# Designing a minibinder for a DUF2508 family protein

The binder covers a largely helical surface, where hydrophobic side chains lie among charged ones, on a DUF2508 family protein from Planococcaceae. It has 86 residues in three helices. All structures and effects here are computational predictions, judged at the interface rather than measured.

Target sequence: MLFSKRGKLKKEFDEQLINQFIEIKQSLQKAQRLEELSDDYDLFVITERKVIESKYLFLLKEARNRKVKIR

Starting binder: LKEELMELLKNAIEDTERYKEQAEELGLDESAEIADNLVSFFKRNLSKLENAESKAEVEKVAKQFQKDVDEGEKIVFAAIDNNDNN

Predicted complex (target, then binder):
């Protein structure tokens, strides 16, 4: 096993974390837009946003754990 | 309603499990543990939805899930504000 291969996998994993932040912010915007288009209280729409927020919180904790800077 | 909420959690579980597996492959035990905690949170709520026998029970599970997310958010942001990363 090459040492450079393990270094590449870790670098890709760190880049994946940054990409997930970009994706989760986009998903949150889409969920907020769907909630705005809803005229009535919609439990699914609100819960979907909370799932996305849960993932965002997870990514924040992971970024602090891995010391990866995000915007 | 019940089926839609269950699918939502199942998709979230799959995404988080993939991240956990990648962390395990790299030997990043703390990253895998953080991911596993989120997986467990989603799985508990999925199980509660599976066992719900009425619309009222489904709504109660969803509302409690929302409250738990709000509580976790407060804990995370308080830690960031007060201690600036432990």
């Amino acid at each position: 096993m090459l040492f450079s291969k393990r270094g590449k996998l870790k670098k890709e994993f760190d880049e994946q974390l940054i990409n997930q932040f970009i994706e989760i912010k986009q998903s949150l915007q889409k969920a907020q837009r769907l909630e705005e288009l809803s005229d009535d209280y919609d439990l699914f729409v609100i819960t979907e946003r909370k799932v996305i927020e849960s993932k965002y919180l997870f990514l924040l904790k992971e970024a602090r754990n891995r010391k990866v800077k995000i915007r | 309603l019940k089926e839609e909420l269950m699918e939502l959690l199942k998709n979230a579980i799959e995404d988080t499990e993939r991240y956990k597996e990648q962390a395990e492959e790299l030997g990043l035990d703390e990253s895998a543990e953080i991911a596993d905690n989120l997986v467990s949170f989603f799985k508990r709520n999925l199980s509660k939805l599976e066992n719900a026998e009425s619309k009222a029970e489904v709504e109660k599970v969803a509302k409690q899930f929302q409250k738990d997310v709000d509580e976790g958010e407060k804990i995370v942001f308080a830690a960031i504000d007060n201690n600036d990363n432990n």

Each round mutates the baseline, meaning the best binder so far.

## Round 1: E4Q+L8M+A23L

In helix 1, binder E4 touches target F44, binder L8 meets target F44, T47, E48 and V51, and binder A23 touches target F13. Is E4Q+L8M+A23L a gain-of-binding variant?

No, it loses predicted binding. The replacements keep those contacts, but hydrogen bonds to target Q16 and R6 disappear, perhaps because the larger residue 23 nudges its neighbours.

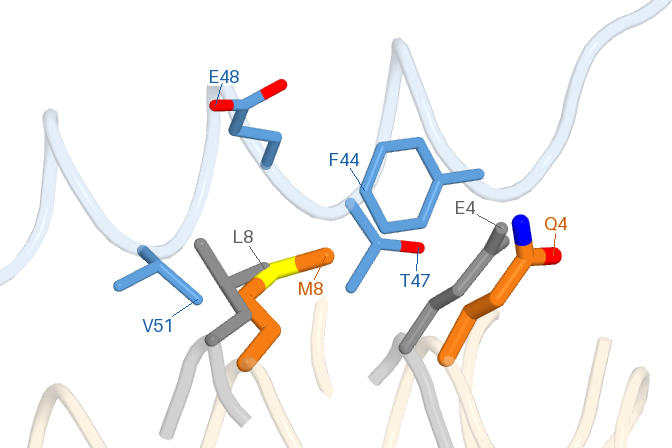
L8M and E4Q (old side chains gray, new orange) beside target F44, T47, E48 and V51 (blue). Throughout, dashed lines are the polar contacts of just the one model drawn; a bond that most other predictions lack is treated as absent in the text.

## Round 2: A12I+V69L

Binder A12 (helix 1) grazes target V51, and binder V69 (helix 3) touches target K50. How does A12I+V69L affect the bound state?

The modelled bound state is stabilised, and both mutations stay. Binder I12 reaches target K55, while binder L69 meets target K50 and V51. The larger hydrophobic side chains probably fill spare room.

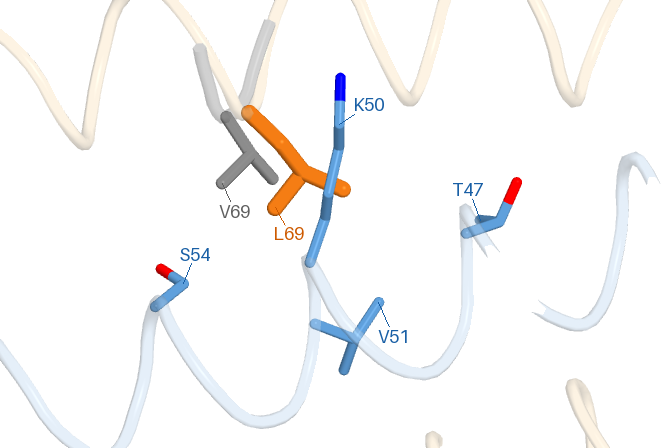
V69L near target K50 and V51, with the old binder overlaid on the new pose.

## Round 3: L5Y+N11S

In helix 1, binder L5 rests against target F44, T47 and E48; binder N11 has no steady contact. Does L5Y+N11S strengthen or weaken the complex?

It is predicted to weaken it. Binder S11 stays unengaged, and binder Y5 loses packing and a backbone hydrogen bond with target E48. Tyrosine's hydroxyl may suit this patch poorly.

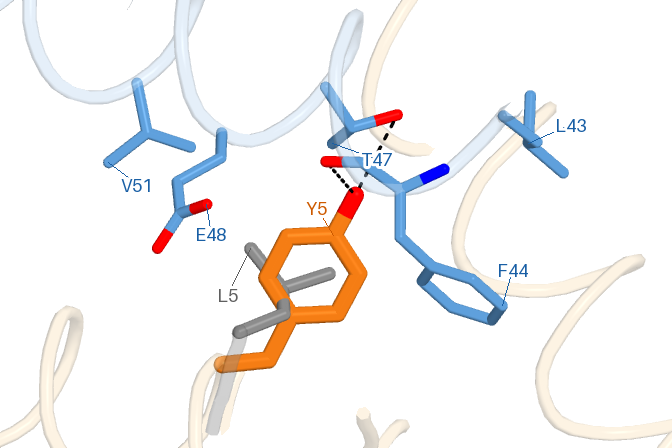
L5Y beside target F44, T47 and E48.

## Round 4: S31T+L69Q

Binder S31 (helix 2) hydrogen-bonds to target E62, and binder L69 covers target K50 and V51. Does S31T+L69Q gain binding?

No, computed binding falls. Binder T31 keeps its bond, while binder Q69 trades target V51 for a hydrogen bond to target S54. Hydrophobic contact may be worth more here.

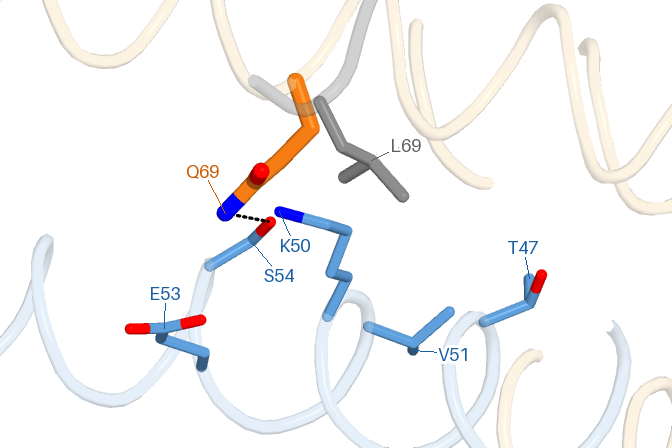
L69Q beside target K50, V51 and S54.

## Round 5: L5Y+L38H+Q66E

Binder L5 occupies the patch around target F44, binder L38 (helix 2) touches target F58, and binder Q66 (helix 3) contacts target L43, I46, T47 and K50. What does L5Y+L38H+Q66E do to the bound state?

The predicted bound state is destabilised, and the pose shifts. Binder Y5 touches target T47 and V51, binder H38 adds target K61, and binder E66 retains only target K50, forming a salt bridge. No single cause can be separated.

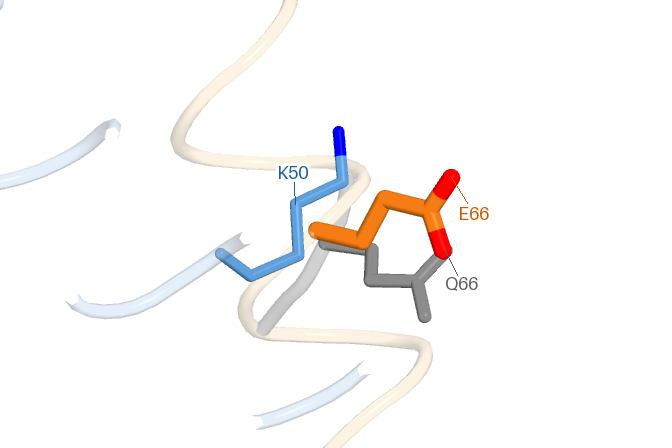
Q66E near target K50, with the old binder overlaid on the new pose.

## Round 6: L8R+I12V

Binder L8 lies against target E48, V51 and I52, and binder I12 against target K55. Does L8R+I12V strengthen or weaken the complex?

It weakens the modelled complex. Binder R8 keeps only target E48, and binder V12 scarcely reaches target K55. A new salt bridge to target E48 apparently cannot repay the lost packing.

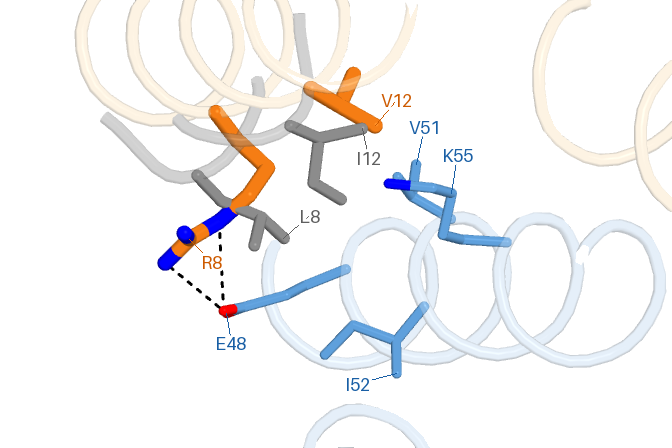
L8R and I12V beside target E48, V51, I52 and K55.

## Round 7: L5S+Q66Y

Binder L5 covers target F44, T47 and E48, while binder Q66 hydrogen-bonds to target L43 and T47. Should L5S+Q66Y count as a gain of binding?

No, it is expected to lose binding. Binder Y66 touches target I46 and K50 without those bonds. Binder S5 makes only glancing contact, probably being too small and polar.

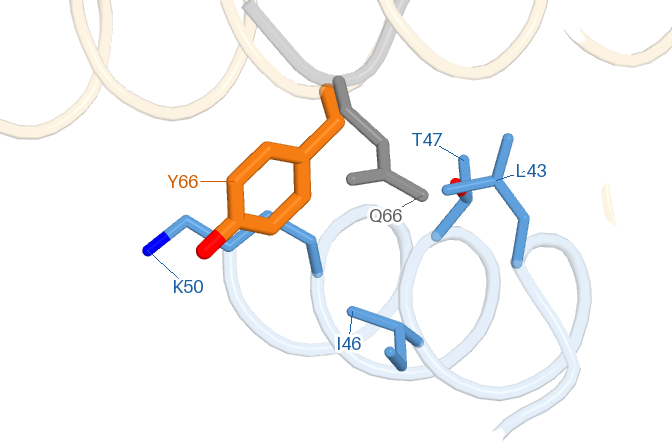
Q66Y beside target L43, I46, T47 and K50.

## Round 8: Y19T+L28R

Binder Y19 (helix 1) nestles against target F13 and F58 and hydrogen-bonds to target E62. Binder loop residue L28 touches target F13 and R66. How would you characterise the impact of Y19T+L28R?

The computed bound state is greatly destabilised, with no reliable pose to inspect. Losing hydrophobic cover around target F13 is a plausible cause.

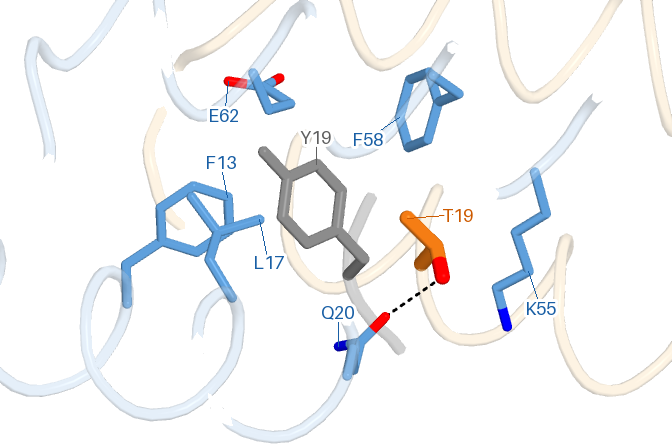
Y19T with target F13, F58 and E62.

## Round 9: A62Q+E73K

In helix 3, binder A62 touches target L43, and binder E73 touches target L57 near negatively charged target E53. Does A62Q+E73K strengthen or weaken the complex?

It strengthens the predicted complex and becomes the baseline. Binder Q62 adds target F44 and a hydrogen bond to target T47. Binder K73 keeps target L57 and probably relieves the charge repulsion.

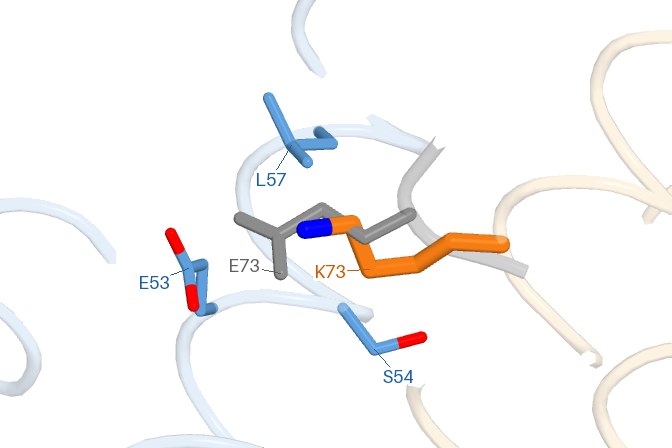
E73K beside target E53, S54 and L57.

## Round 10: I12A+Q62A+N83D

Binder I12 touches target K55, binder Q62 engages target L43, F44 and T47, and binder N83 (helix 3) has no steady partner. Is I12A+Q62A+N83D a gain-of-binding variant?

No, predicted binding drops. Both alanines merely brush the target and binder D83 stays unengaged, suggesting that reach matters at 12, 62 or both.

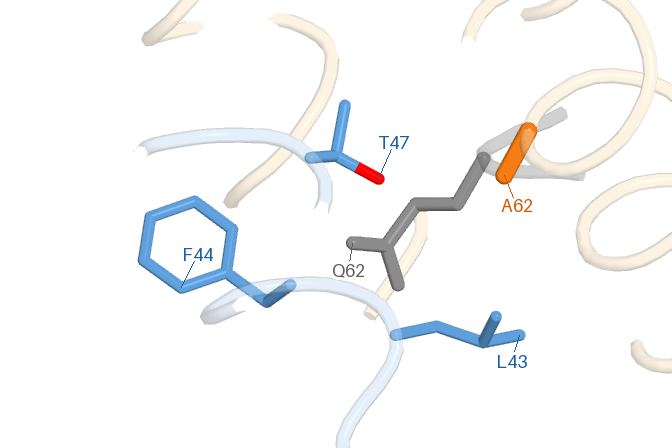
Q62A beside target L43, F44 and T47.

## Round 11: L5K+Q62Y

Binder L5 and Q62 both contact target F44 and T47. How does L5K+Q62Y affect the bound state?

The modelled bound state is severely destabilised, and the binder cannot be placed with confidence. A charge and a bulky ring may be too much for this shared patch.

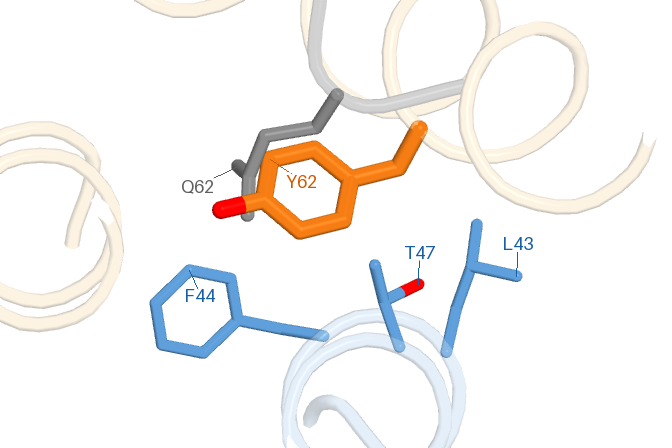
Q62Y with target L43, F44 and T47.

## Round 12: A23L+L38V

Binder A23 touches target F13, and binder L38 touches target F58. Does A23L+L38V strengthen or weaken the complex?

It weakens the predicted complex sharply, leaving no dependable pose. Leucine may crowd position 23, as suspected in round 1, while valine may fall short of target F58.

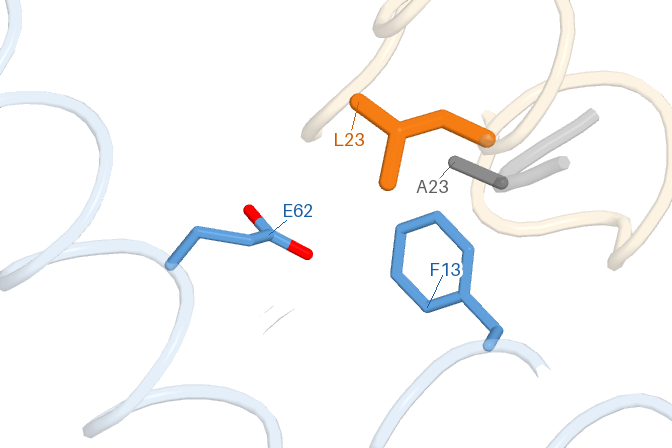
A23L with target F13 and E62.

## Round 13: R18A+Q62A

Binder R18 (helix 1) skims target Q16 and Q20, while binder Q62 engages target L43, F44 and T47. Does R18A+Q62A gain binding?

No, it loses computed binding. Binder A18 has no steady contact, and binder A62 only grazes target T47. Since the arginine touches so little, losing glutamine seems the likelier cause.

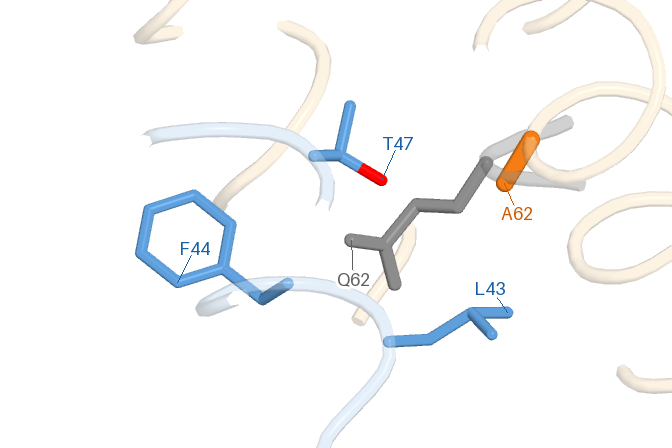
Q62A near target L43, F44 and T47.

## Round 14: E4G+Q22A+N37D

Binder E4 sits near like-charged target E48. Binder Q22 (helix 1) touches target F13 and hydrogen-bonds to target Q16; binder N37 (helix 2) lacks a steady partner. What does E4G+Q22A+N37D do to the bound state?

The predicted bound state is stabilised, and all three carry forward. Binder G4 hardly touches target E48, binder A22 keeps only target F13, and binder D37 stays unengaged. Reduced repulsion at position 4 may explain the gain.

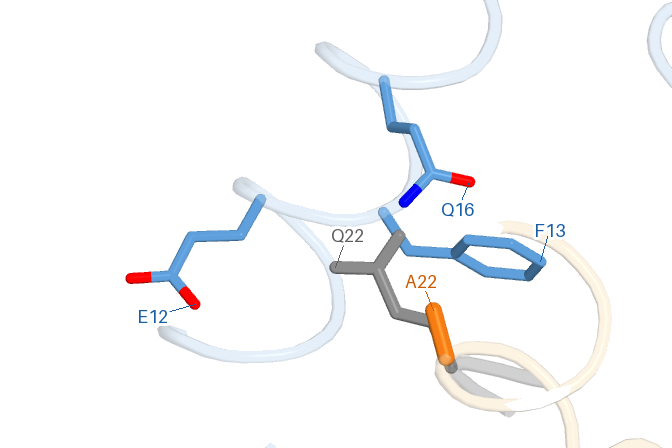
Q22A beside target E12, F13 and Q16.

## Round 15: L5F+I34R

Binder L5 meets target F44, T47 and E48, and binder I34 (helix 2) meets target F58. Does L5F+I34R strengthen or weaken the complex?

It strengthens the modelled complex, giving a new baseline. Binder F5 adds target V51, while binder R34 forms a salt bridge with target E62 and touches target N65. The nonpolar ring, the charge pair or both could be responsible.

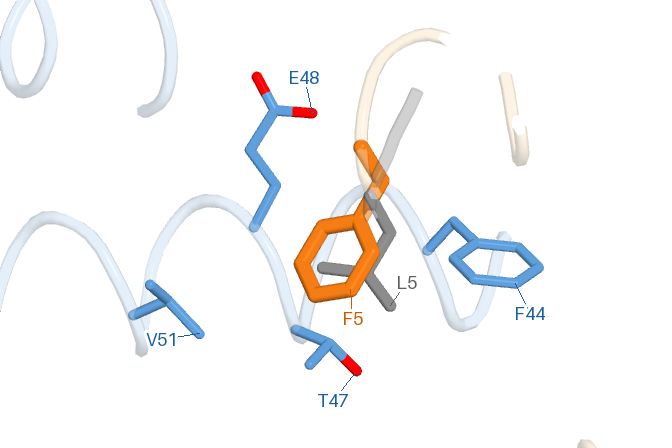
L5F beside target F44, T47, E48 and V51.

## Round 16: Q66E+L69V

Binder Q66 contacts target I46, T47 and K50, and binder L69 covers target K50 and V51. Is Q66E+L69V a gain-of-binding variant?

No, predicted binding falls steeply. Both replacements retain only target K50, with binder E66 forming a salt bridge. Losing target V51 may matter, as in round 4.

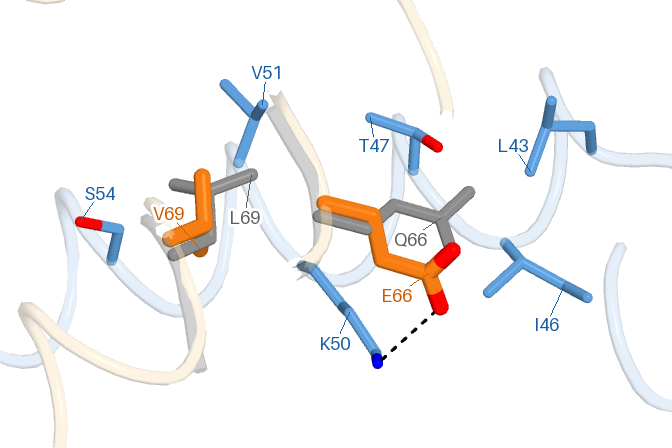
Q66E and L69V beside target I46, T47, K50 and V51.

## Round 17: Q66A+D70E

Binder Q66 touches target I46 and K50 and hydrogen-bonds to target T47; binder D70 (helix 3) pairs with target K50. How does Q66A+D70E affect the bound state?

The computed bound state is essentially unaltered, so the baseline stands. Binder A66 touches only target K50, and binder E70 preserves the salt bridge. The glutamine's hydrogen bond therefore looks dispensable here.

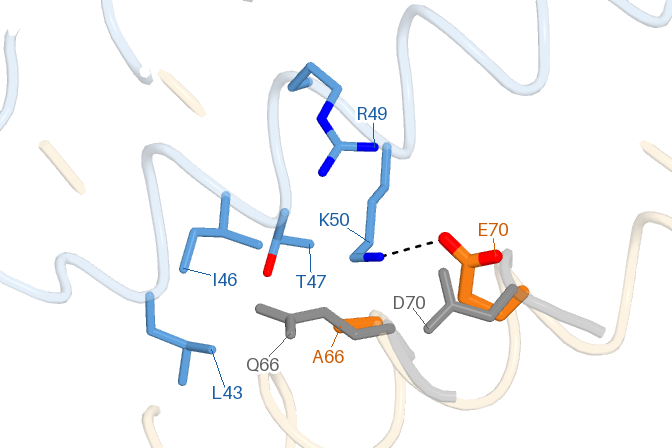
Q66A and D70E beside target I46, T47 and K50.

## Round 18: Y19M+L69F

Binder Y19 touches target F13, Q16, L17 and F58 and hydrogen-bonds to target E62 and R66. Binder L69 covers target K50 and V51. Does Y19M+L69F strengthen or weaken the complex?

It greatly weakens the predicted complex. Binder M19 gains target Q20 and L59 but loses target F58 and both bonds. Binder F69 leaves target V51 for target E53, S54 and L57. The new contacts apparently cannot replace the old.

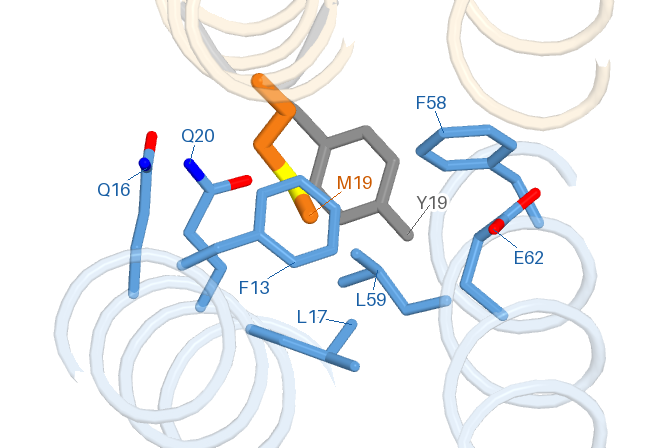
Y19M beside target F13, Q20, F58, L59 and E62.

## What this target wants

The best design comes from round 15 and carries E4G+L5F+A12I+Q22A+I34R+N37D+A62Q+V69L+E73K. It is predicted to bind far better than the start, with a confidently modelled interface.

Final binder: LKEGFMELLKNIIEDTERYKEAAEELGLDESAERADDLVSFFKRNLSKLENAESKAEVEKVQKQFQKDLDEGKKIVFAAIDNNDNN

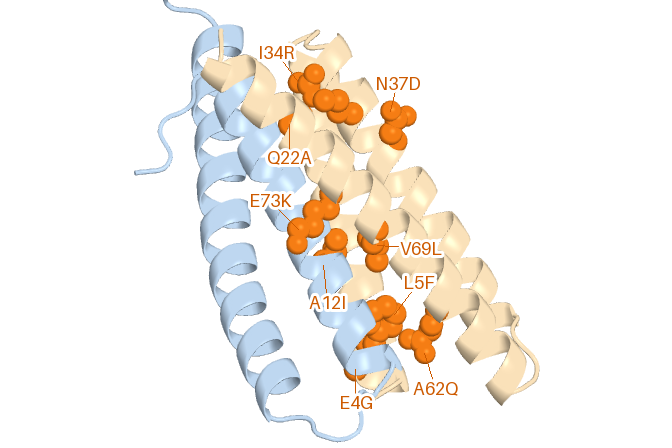
The final complex, with the target pale blue, the binder pale orange and mutated side chains as orange spheres.

Because mutations always come in groups, preferences at single positions remain inferences. Along target F44 to K55, the predictions favor substantial hydrophobic side chains: binder F5, L8, I12 and L69. They also favor binder Q62, which combines packing with a hydrogen bond to target T47.

Around target F13 and F58, they favor a hydrogen-bonding aromatic at binder position 19, a small residue at 23 and leucines at 28 and 38. Complementary charges complete the interface, with binder R34, D70 and K73 facing target E62, K50 and E53 respectively.

The predictions discourage polar or charged residues at binder positions 5, 8 and 69, shorter side chains at 12 and 62, aromatic rings at 62 and 69, and glutamate at 4, 66 and 73. Designs that gain a salt bridge while giving up hydrophobic contact with target V51 often fare worse.